The target is human spectrin beta chain, non-erythrocytic 5 (SPTBN5).

Target sequence: TPTMEGSLEFKQHLLPGGRQPSSSSWDSCRGNLQGSSLSLFLDERMAAEKVASIALLDLTGARCERLRGRHGRKHTFSLRLTSGAEILFAAPSEEQAESWWRALGSTAA

Starting nanobody, numbered sequentially along the chain: EVQVVESGGGLVQPGGSLRLSCAASGGSISSGSYYMGWYRQAPGNQHERVAIITSGGSTNYPDSVKGRFTISRDNAKNTGYLQMNSLKSEDTAVYYCATRVDYTFSAIWDYWGQGTQVTVSS

Backbone model:
Amino acid sequence: TPTMEGSLEFKQHLLPGGRQPSSSSWDSCRGNLQGSSLSLFLDERMAAEKVASIALLDLTGARCERLRGRHGRKHTFSLRLTSGAEILFAAPSEEQAESWWRALGSTAA
Amino acid sequence: EVQVVESGGGLVQPGGSLRLSCAASGGSISSGSYYMGWYRQAPGNQHERVAIITSGGSTNYPDSVKGRFTISRDNAKNTGYLQMNSLKSEDTAVYYCATRVDYTFSAIWDYWGQGTQVTVSS
């Protein structure tokens, strides 16, 4: 049973080691948080069928922070992984961003 | 150190075709499967994803390129490809390749290339 799931936009802001990507763009996915893992699927059908996730992120030791609407999106939060990679997320509403932030924060410890 | 290098960009007429390559080399990249993605950025436009291929071979495309672009991968050569057919002027952009090793869950993408220019013009 997932701790949380829902629509998100995401953007990889930093690569592992804190390196800057040559290009980065907002993209859409369905997020599924289960245990200490966050899966990202390219659309709702793939998420329901558990097919073709684009990422399975280990949240152990990660830090999650709310943002003040940067990078052209509202309702944003960031996820900094122990690798030094940083992914920005945008939720469809402020309530959902808060819910994601709380769920990710309690898992990342 | 892993490096990702794109090639195959150039100037092409509308309706034409190009094939971009994304070669990954060095470091701890095995001859196994990778996730690969192609993104593009045109001047003054938003960045966008144009193709992703998972380690299992599943692909995804946005509607803007679906049916015209095909991503593929040769795992033995650690090289991915983007076949672009029926090119339009709005496909003009710098195209970037991104990769992730399947067994690391430390990022969405681990490596990015420096880009290759595609220009579609009469």
């Amino acid at each position: 049973t997932p701790t949380m799931e829902g629509s998100l936009e995401f953007k990889q802001h930093l690569l592992p080691g804190g390196r800057q990507p040559s290009s980065s763009s907002w993209d859409s996915c369905r997020g599924n948080l289960q245990g200490s893992s966050l899966s990202l699927f390219l659309d709702e059908r793939m998420a329901a069928e558990k097919v073709a996730s684009i990422a399975l992120l280990d949240l152990t030791g990660a830090r999650c922070e709310r943002l003040r609407g940067r990078h052209g999106r509202k309702h944003t939060f960031s996820l900094r992984l122990t690798s030094g990679a940083e992914i920005l997320f945008a939720a469809p509403s402020e309530e959902q961003a808060e819910s994601w932030w709380r769920a990710l924060g309690s898992t990342a410890a | 150190e892993v490096q990702v290098v794109e090639s195959g960009g150039g100037l092409v007429q509308p309706g034409g075709s190009l094939r971009l390559s994304c070669a990954a080399s060095g470091g701890s990249i095995s001859s196994g499967s990778y996730y690969m993605g192609w993104y593009r950025q045109a001047p003054g436009n938003q960045h966008e994803r144009v193709a992703i291929i998972t380690s299992g071979g599943s692909t995804n495309y946005p509607d803007s390129v679906k049916g015209r672009f095909t991503i593929s991968r040769d795992n033995a050569k650690n090289t991915g490809y983007l076949q672009m057919n029926s090119l339009k002027s709005e496909d003009t952009a710098v195209y970037y390749c991104a990769t992730r090793v399947d067994y690391t869950f430390s990022a969405i993408w681990d490596y990015w290339g420096q880009g290759t220019q595609v220009t579609v013009s009469s």

All structures and outcomes described here come from computation, and none has been measured by experiment.

The first variant pairs I52S in CDR2 with W109T in CDR3. In the starting design, which serves as the initial reference, binder I52 rests against target L42 and I54, while the backbone of W109 hydrogen-bonds to target Q12. If the binder takes on both substitutions, its engagement with the target will likely be severely impaired. The variant has no reliably predicted placement, so its contacts cannot explain the result. Shrinking two large hydrophobic side chains may cost packing or disturb the loops, but neither substitution can be singled out. Both are discarded.

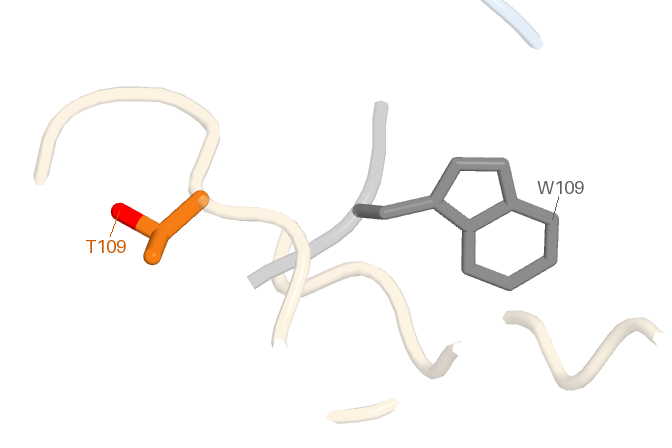
W109T, with the old binder laid onto the new pose, the old side chain gray and the new one orange; target residues, blue in close-ups, are too distant to appear here. Each close-up shows one of several predicted models, with close polar atoms joined by dashes; the description keeps to bonds found in a majority of the models.

The next variant alters CDR1 with G27F, I29L and S33G, at positions that make no lasting contact with the target. Together they are thought to leave the binder far less able to bind. No dependable model of the complex emerges. An indirect effect on loop shape is conceivable, though there are no contacts to support it, and the starting design remains the reference.

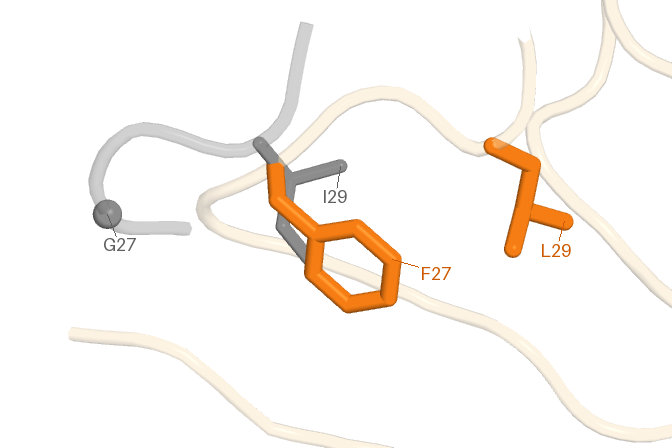
G27F and I29L, with the old binder laid onto the new pose and no target residue near enough to draw.

G32S, S58Y and S106R place one substitution in each CDR. Beforehand, binder G32 has no stable partner, S58 only grazes target A52, and S106 makes a backbone hydrogen bond to target S83. The predicted call on this variant: far better. Binder Y58 now lies against target M46, V51 and A52. R106 keeps the backbone bond and adds packing against target P16 and S83, while binder I108 gains contact with target Q12 and S32 stays unengaged. The likely reason is that an aromatic ring and a long side chain cover surface that two serines could scarcely reach, although their shares cannot be separated. All three substitutions enter the reference.

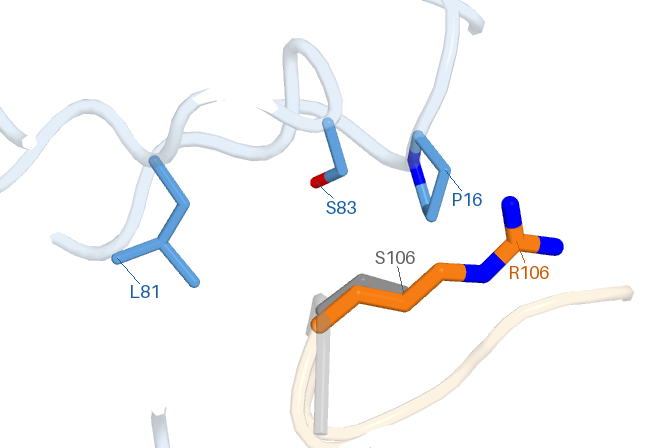
S106R beside target P16, L81 and S83.

S31T and S32A change neighboring CDR1 serines, neither of which holds a steady contact with the target. Set against the reference, predicted binding comes out about even. The new residues are no more involved than the old ones, which probably explains why these small changes are tolerated. Contacts of binder Y58 with target V51 and of binder I108 with target Q12 drop out at no evident cost. The reference is kept.

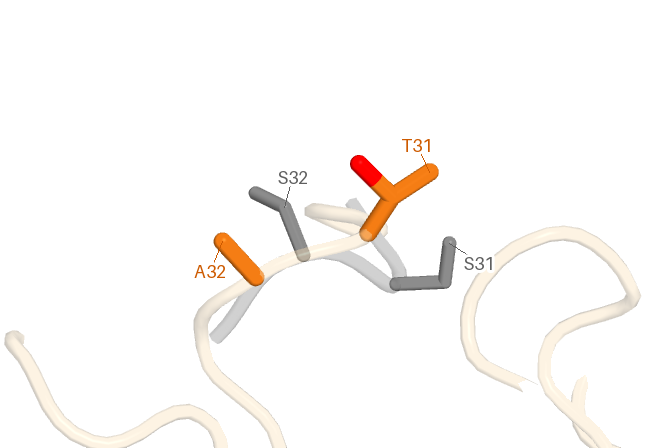
S31T and S32A, with no target residue close enough to be shown.

R106H replaces the CDR3 arginine that lies against target P16 and S83. Once it is in the sequence, affinity is expected to be essentially unchanged. Histidine preserves the backbone hydrogen bond to target S83 and leans on target D58 and S83. Elsewhere, binder Y35 loses its hydrogen bond to the target S53 backbone, and binder I108 loses packing with target Q12 and L40. Position 106 thus seems able to accept different sizeable side chains, with no particular need for arginine. The reference retains R106.

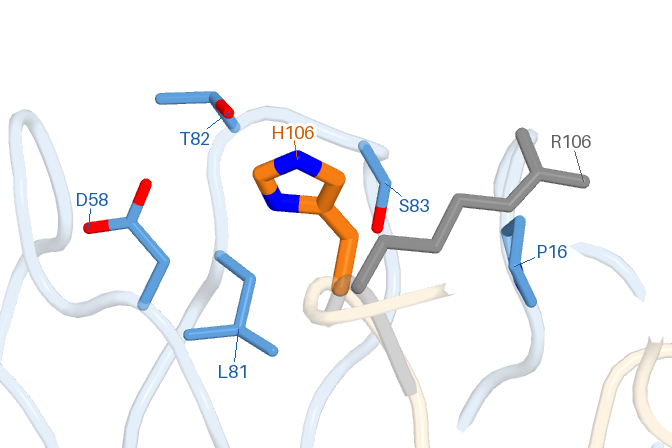
R106H among target P16, D58, L81, T82 and S83.

Another variant combines G27F in CDR1 with T54V in CDR2. Binder G27 has no regular target contact, and T54 just brushes target A52 and S53. What the pair does, in the model, is leave binding about as it was. F27 finds no partner, and V54 only skims target A52, S53 and I54, perhaps because valine reaches no farther than threonine. Binder F105 picks up target L57, while Y35, Y58 and I108 each give up a contact. Neither substitution is carried forward.

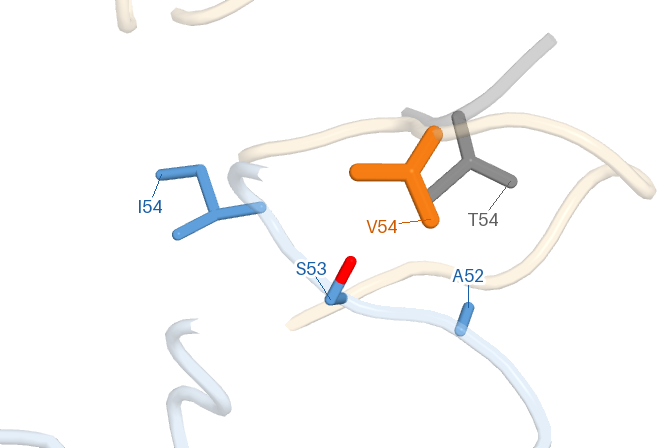
T54V near target A52, S53 and I54.

T54I and R106M replace the same lightly engaged threonine and the arginine that meets target P16 and S83. If the binder takes on these two, its engagement with the target will likely be enhanced. Binder I54 settles against target A52 and the target's own I54. M106 contacts target D58 and S83 with its backbone bond intact. Nearby, binder Y103 gains packing with target P16 and S83, and binder D110 with target P16, although binder H47 and N60 each lose a hydrogen bond and Y58 leaves target V51. Isoleucine plausibly reaches a nonpolar patch that threonine and valine only approach, but methionine and the added CDR3 contacts may also contribute. This variant becomes the reference.

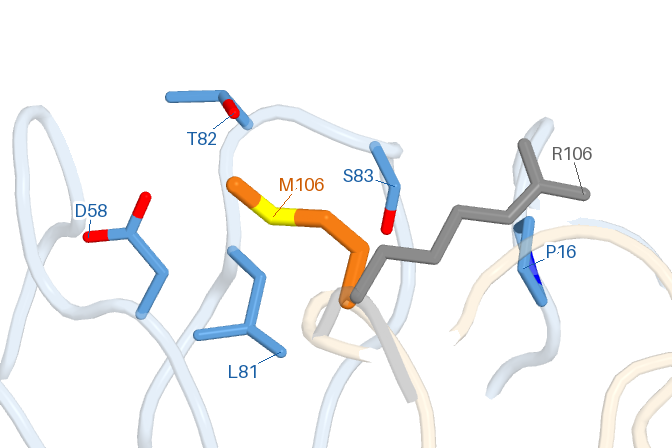
R106M with target P16, D58, L81, T82 and S83.

I29L and S33G now return without G27F, at CDR1 positions that still lack steady target contacts. This variant is thought to leave the binder about as able to bind as the reference. Neither new residue engages the target. Binder Y58 regains target V51, while binder I54 loses target I54 and binder Y103 loses target P16 and S83. Each member of the earlier CDR1 trio has now been tolerated in another setting, so that large predicted loss may depend on having all three together or on the starting background. The reference does not change.

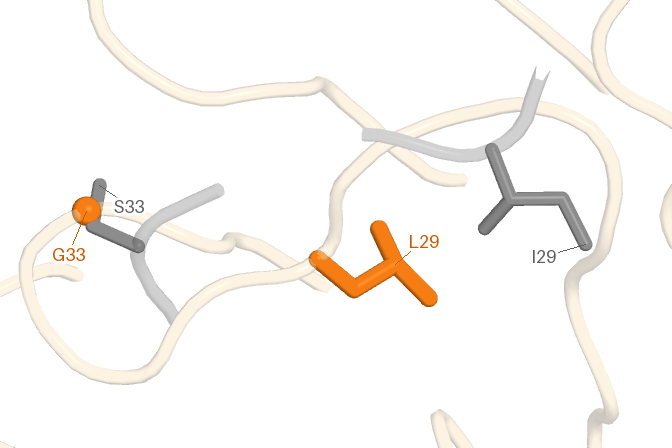
I29L and S33G, with the old binder laid onto the new pose and no target residue within drawing range.

The following variant carries I52F and M106S. In the reference, binder I52 sits against target L42 and I54, and M106 against target D58 and S83. The computed call: worse. F52 keeps target I54 but exchanges L42 for F10 and D27. S106 retains only the backbone bond to target S83. Binder Y103 loses target P16 and S83, and binder Y58 loses target M46, though a few contacts form elsewhere. Serine is probably too short to supply the packing available at 106, and the ring at 52 may shift how the binder sits. Either could account for the decline, and both are dropped.

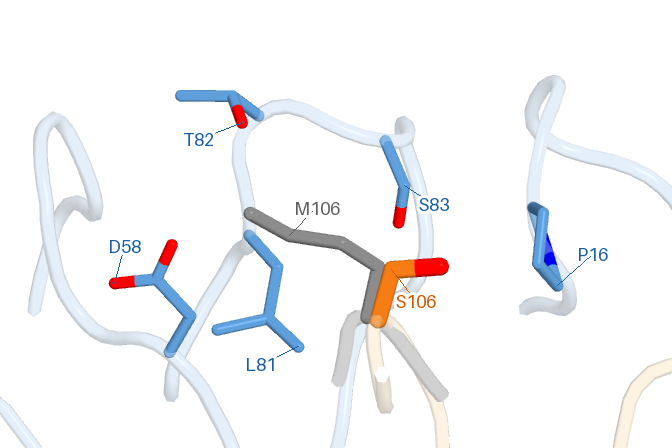
M106S facing target P16, D58, L81, T82 and S83.

Y35G is then tried together with I52F and M106S, so the CDR1 tyrosine that rests on target I54 is replaced as well. The predicted advantage in binding goes to the reference by a wide margin. G35 makes no steady contact, F52 lies against target L42 and I54, and S106 again keeps just its backbone bond. Binder Y34 and Y39 form new hydrogen bonds, while binder I54, Y58 and Y96 lose some packing. Only Y35G distinguishes this variant from the preceding one, so the deeper loss points to position 35. Glycine presumably removes cover from target I54 and may also loosen the binder's backbone. None of the three is kept.

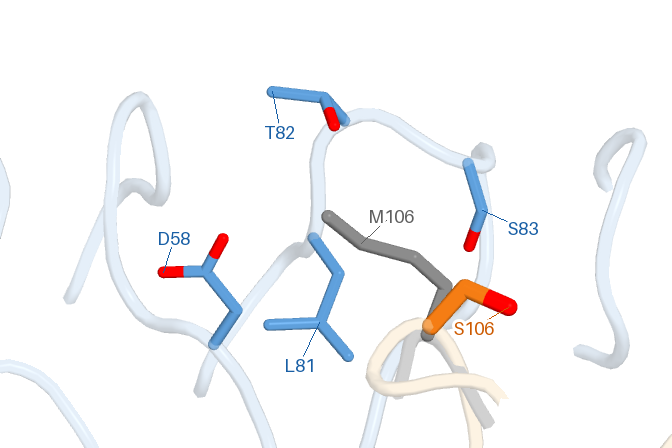
M106S alongside target D58, L81, T82 and S83.

I52T and M106R revisit the isoleucine that contacts target L42 and I54 and the methionine that contacts target D58 and S83. With both in the sequence, predicted affinity is about the same. T52 only grazes its two partners, and R106 returns to target P16 and S83, keeping the backbone bond. Binder Y39 and H47 gain contact with target S25 and S24 respectively, while binder I54 and Y103 lose packing. Close packing at 52 appears dispensable in this setting, and methionine shows no clear edge over arginine, unless the two changes offset each other. The reference stands.

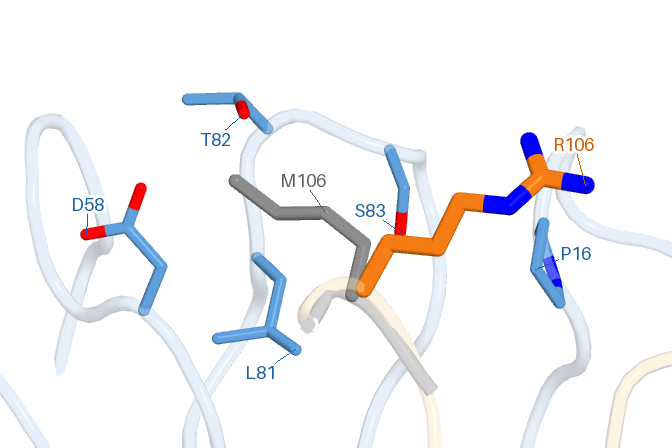
M106R next to target P16, D58, L81, T82 and S83.

I52T is next paired with F105Y in CDR3. Binder I52 starts against target L42 and I54, while F105 lies on target L56 and shares a backbone-to-backbone hydrogen bond with target D58. What these substitutions do, by prediction, is boost binding slightly. Y105 preserves both interactions, T52 again makes only glancing contact, and binder I54 adds target S53. Two more polar side chains may suit partly exposed sites, but the contacts offer no clear explanation for so small a gain. Both substitutions pass into the reference.

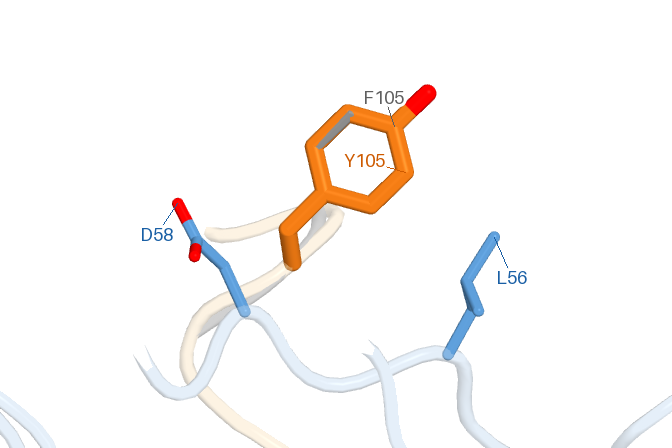
F105Y with target L56 and D58.

Y35R and I108L alter two residues that share target I54 as a partner. Binder I108, in CDR3, also fits against target F10, Q12 and I87, and its backbone hydrogen-bonds to Q12. If the binder takes on this pair, its engagement with the target will likely be greatly impaired. R35 trades packing on target I54 for a hydrogen bond to that residue's backbone. L108 loses target I87 but keeps its other partners. Binder I54 also parts from target S53 and I54, and binder Y58 from target M46, despite some added contact at binder H47 and T52. Losing the ring at 35 would fit the glycine result, but leucine's different branching may matter too. The variant is set aside.

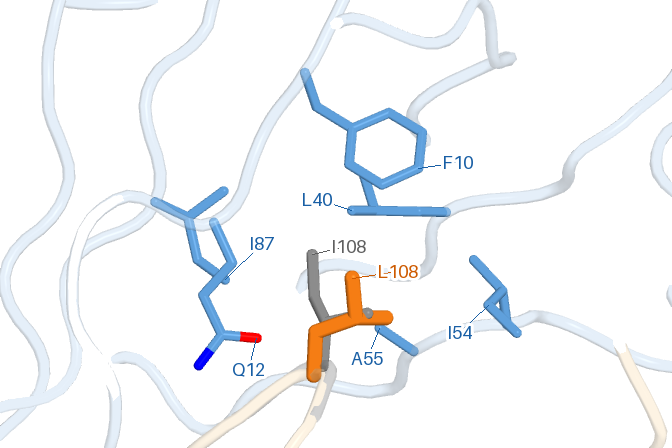
I108L among target F10, Q12, L40, I54, A55 and I87.

I108M, W109T and D110S change a continuous stretch of CDR3. In the reference, I108 occupies the patch around target F10, I54 and I87, and both I108 and W109 make backbone bonds to target Q12. Binder D110 touches target P16 and bonds through its backbone to target R19. This variant is thought to leave the binder much less able to bind. It cannot be placed on the target with confidence, so no new contacts can be assigned. The original side chains may hold the loop in the shape its backbone bonds require. W109T also appears in the first variant, which makes it a suspect, but it is never tested alone. The reference is retained.

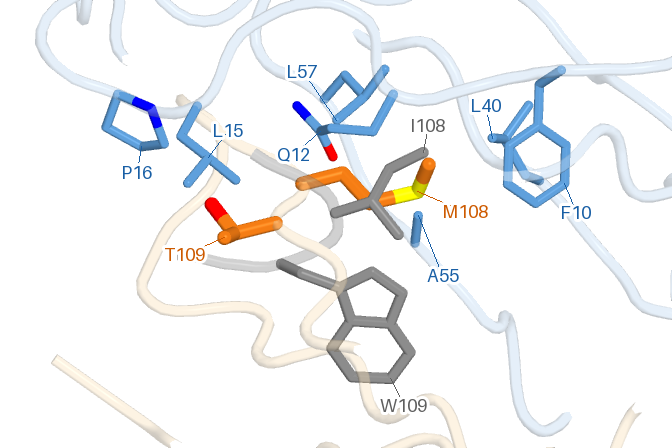
I108M and W109T with target F10, Q12, L15, P16, L40, A55 and L57.

The best design overall carries G32S, I52T, T54I, S58Y, F105Y and S106M, and it is predicted to bind far better than the starting nanobody, with a confidently modelled interface.

Final sequence: EVQVVESGGGLVQPGGSLRLSCAASGGSISSSSYYMGWYRQAPGNQHERVATIISGGYTNYPDSVKGRFTISRDNAKNTGYLQMNSLKSEDTAVYYCATRVDYTYMAIWDYWGQGTQVTVSS

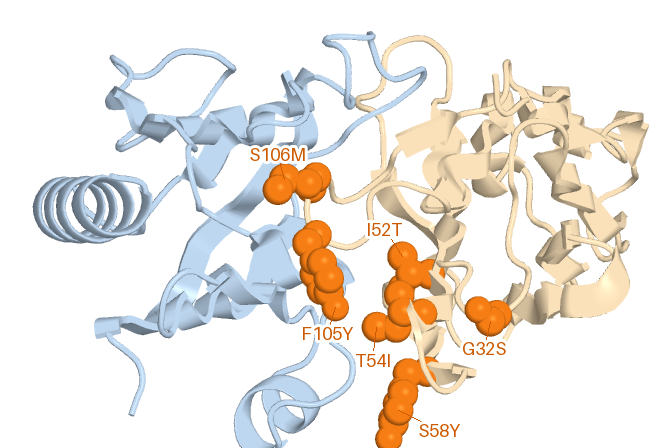
The whole final complex, with the target pale blue, the binder pale orange and the side chains that differ from the start as orange spheres.

For this target, the predictions favor a CDR3 that combines backbone hydrogen bonds with close packing. Binder positions 105, 106, 108, 109 and 110 bond through their backbones to target D58, S83, Q12 and R19. The favored side chains are an aromatic at 105 over target L56, a sizeable residue such as methionine, arginine or histidine at 106, and isoleucine at 108 against target F10, I54 and I87.

They also favor nonpolar cover for target M46 and the stretch from A52 to I54, supplied by binder tyrosines at 35 and 58 and isoleucine at 54. Binder position 52 accepts isoleucine or threonine. The framework contributes contacts that no substitution tests, including a salt bridge from binder R49 to target D27, the packing of binder W112 against target L15 and P21, and a cluster of binder Y39, H47 and Y96 around target S23.

The predictions argue against giving up the ring at binder position 35 or rewriting positions 108 to 110. Serine or phenylalanine at 52 and a return to serine at 106 also fare poorly, though each is seen only alongside other substitutions. Changes to the noncontacting CDR1 residues show no benefit of their own, and in combination they can carry a large predicted cost.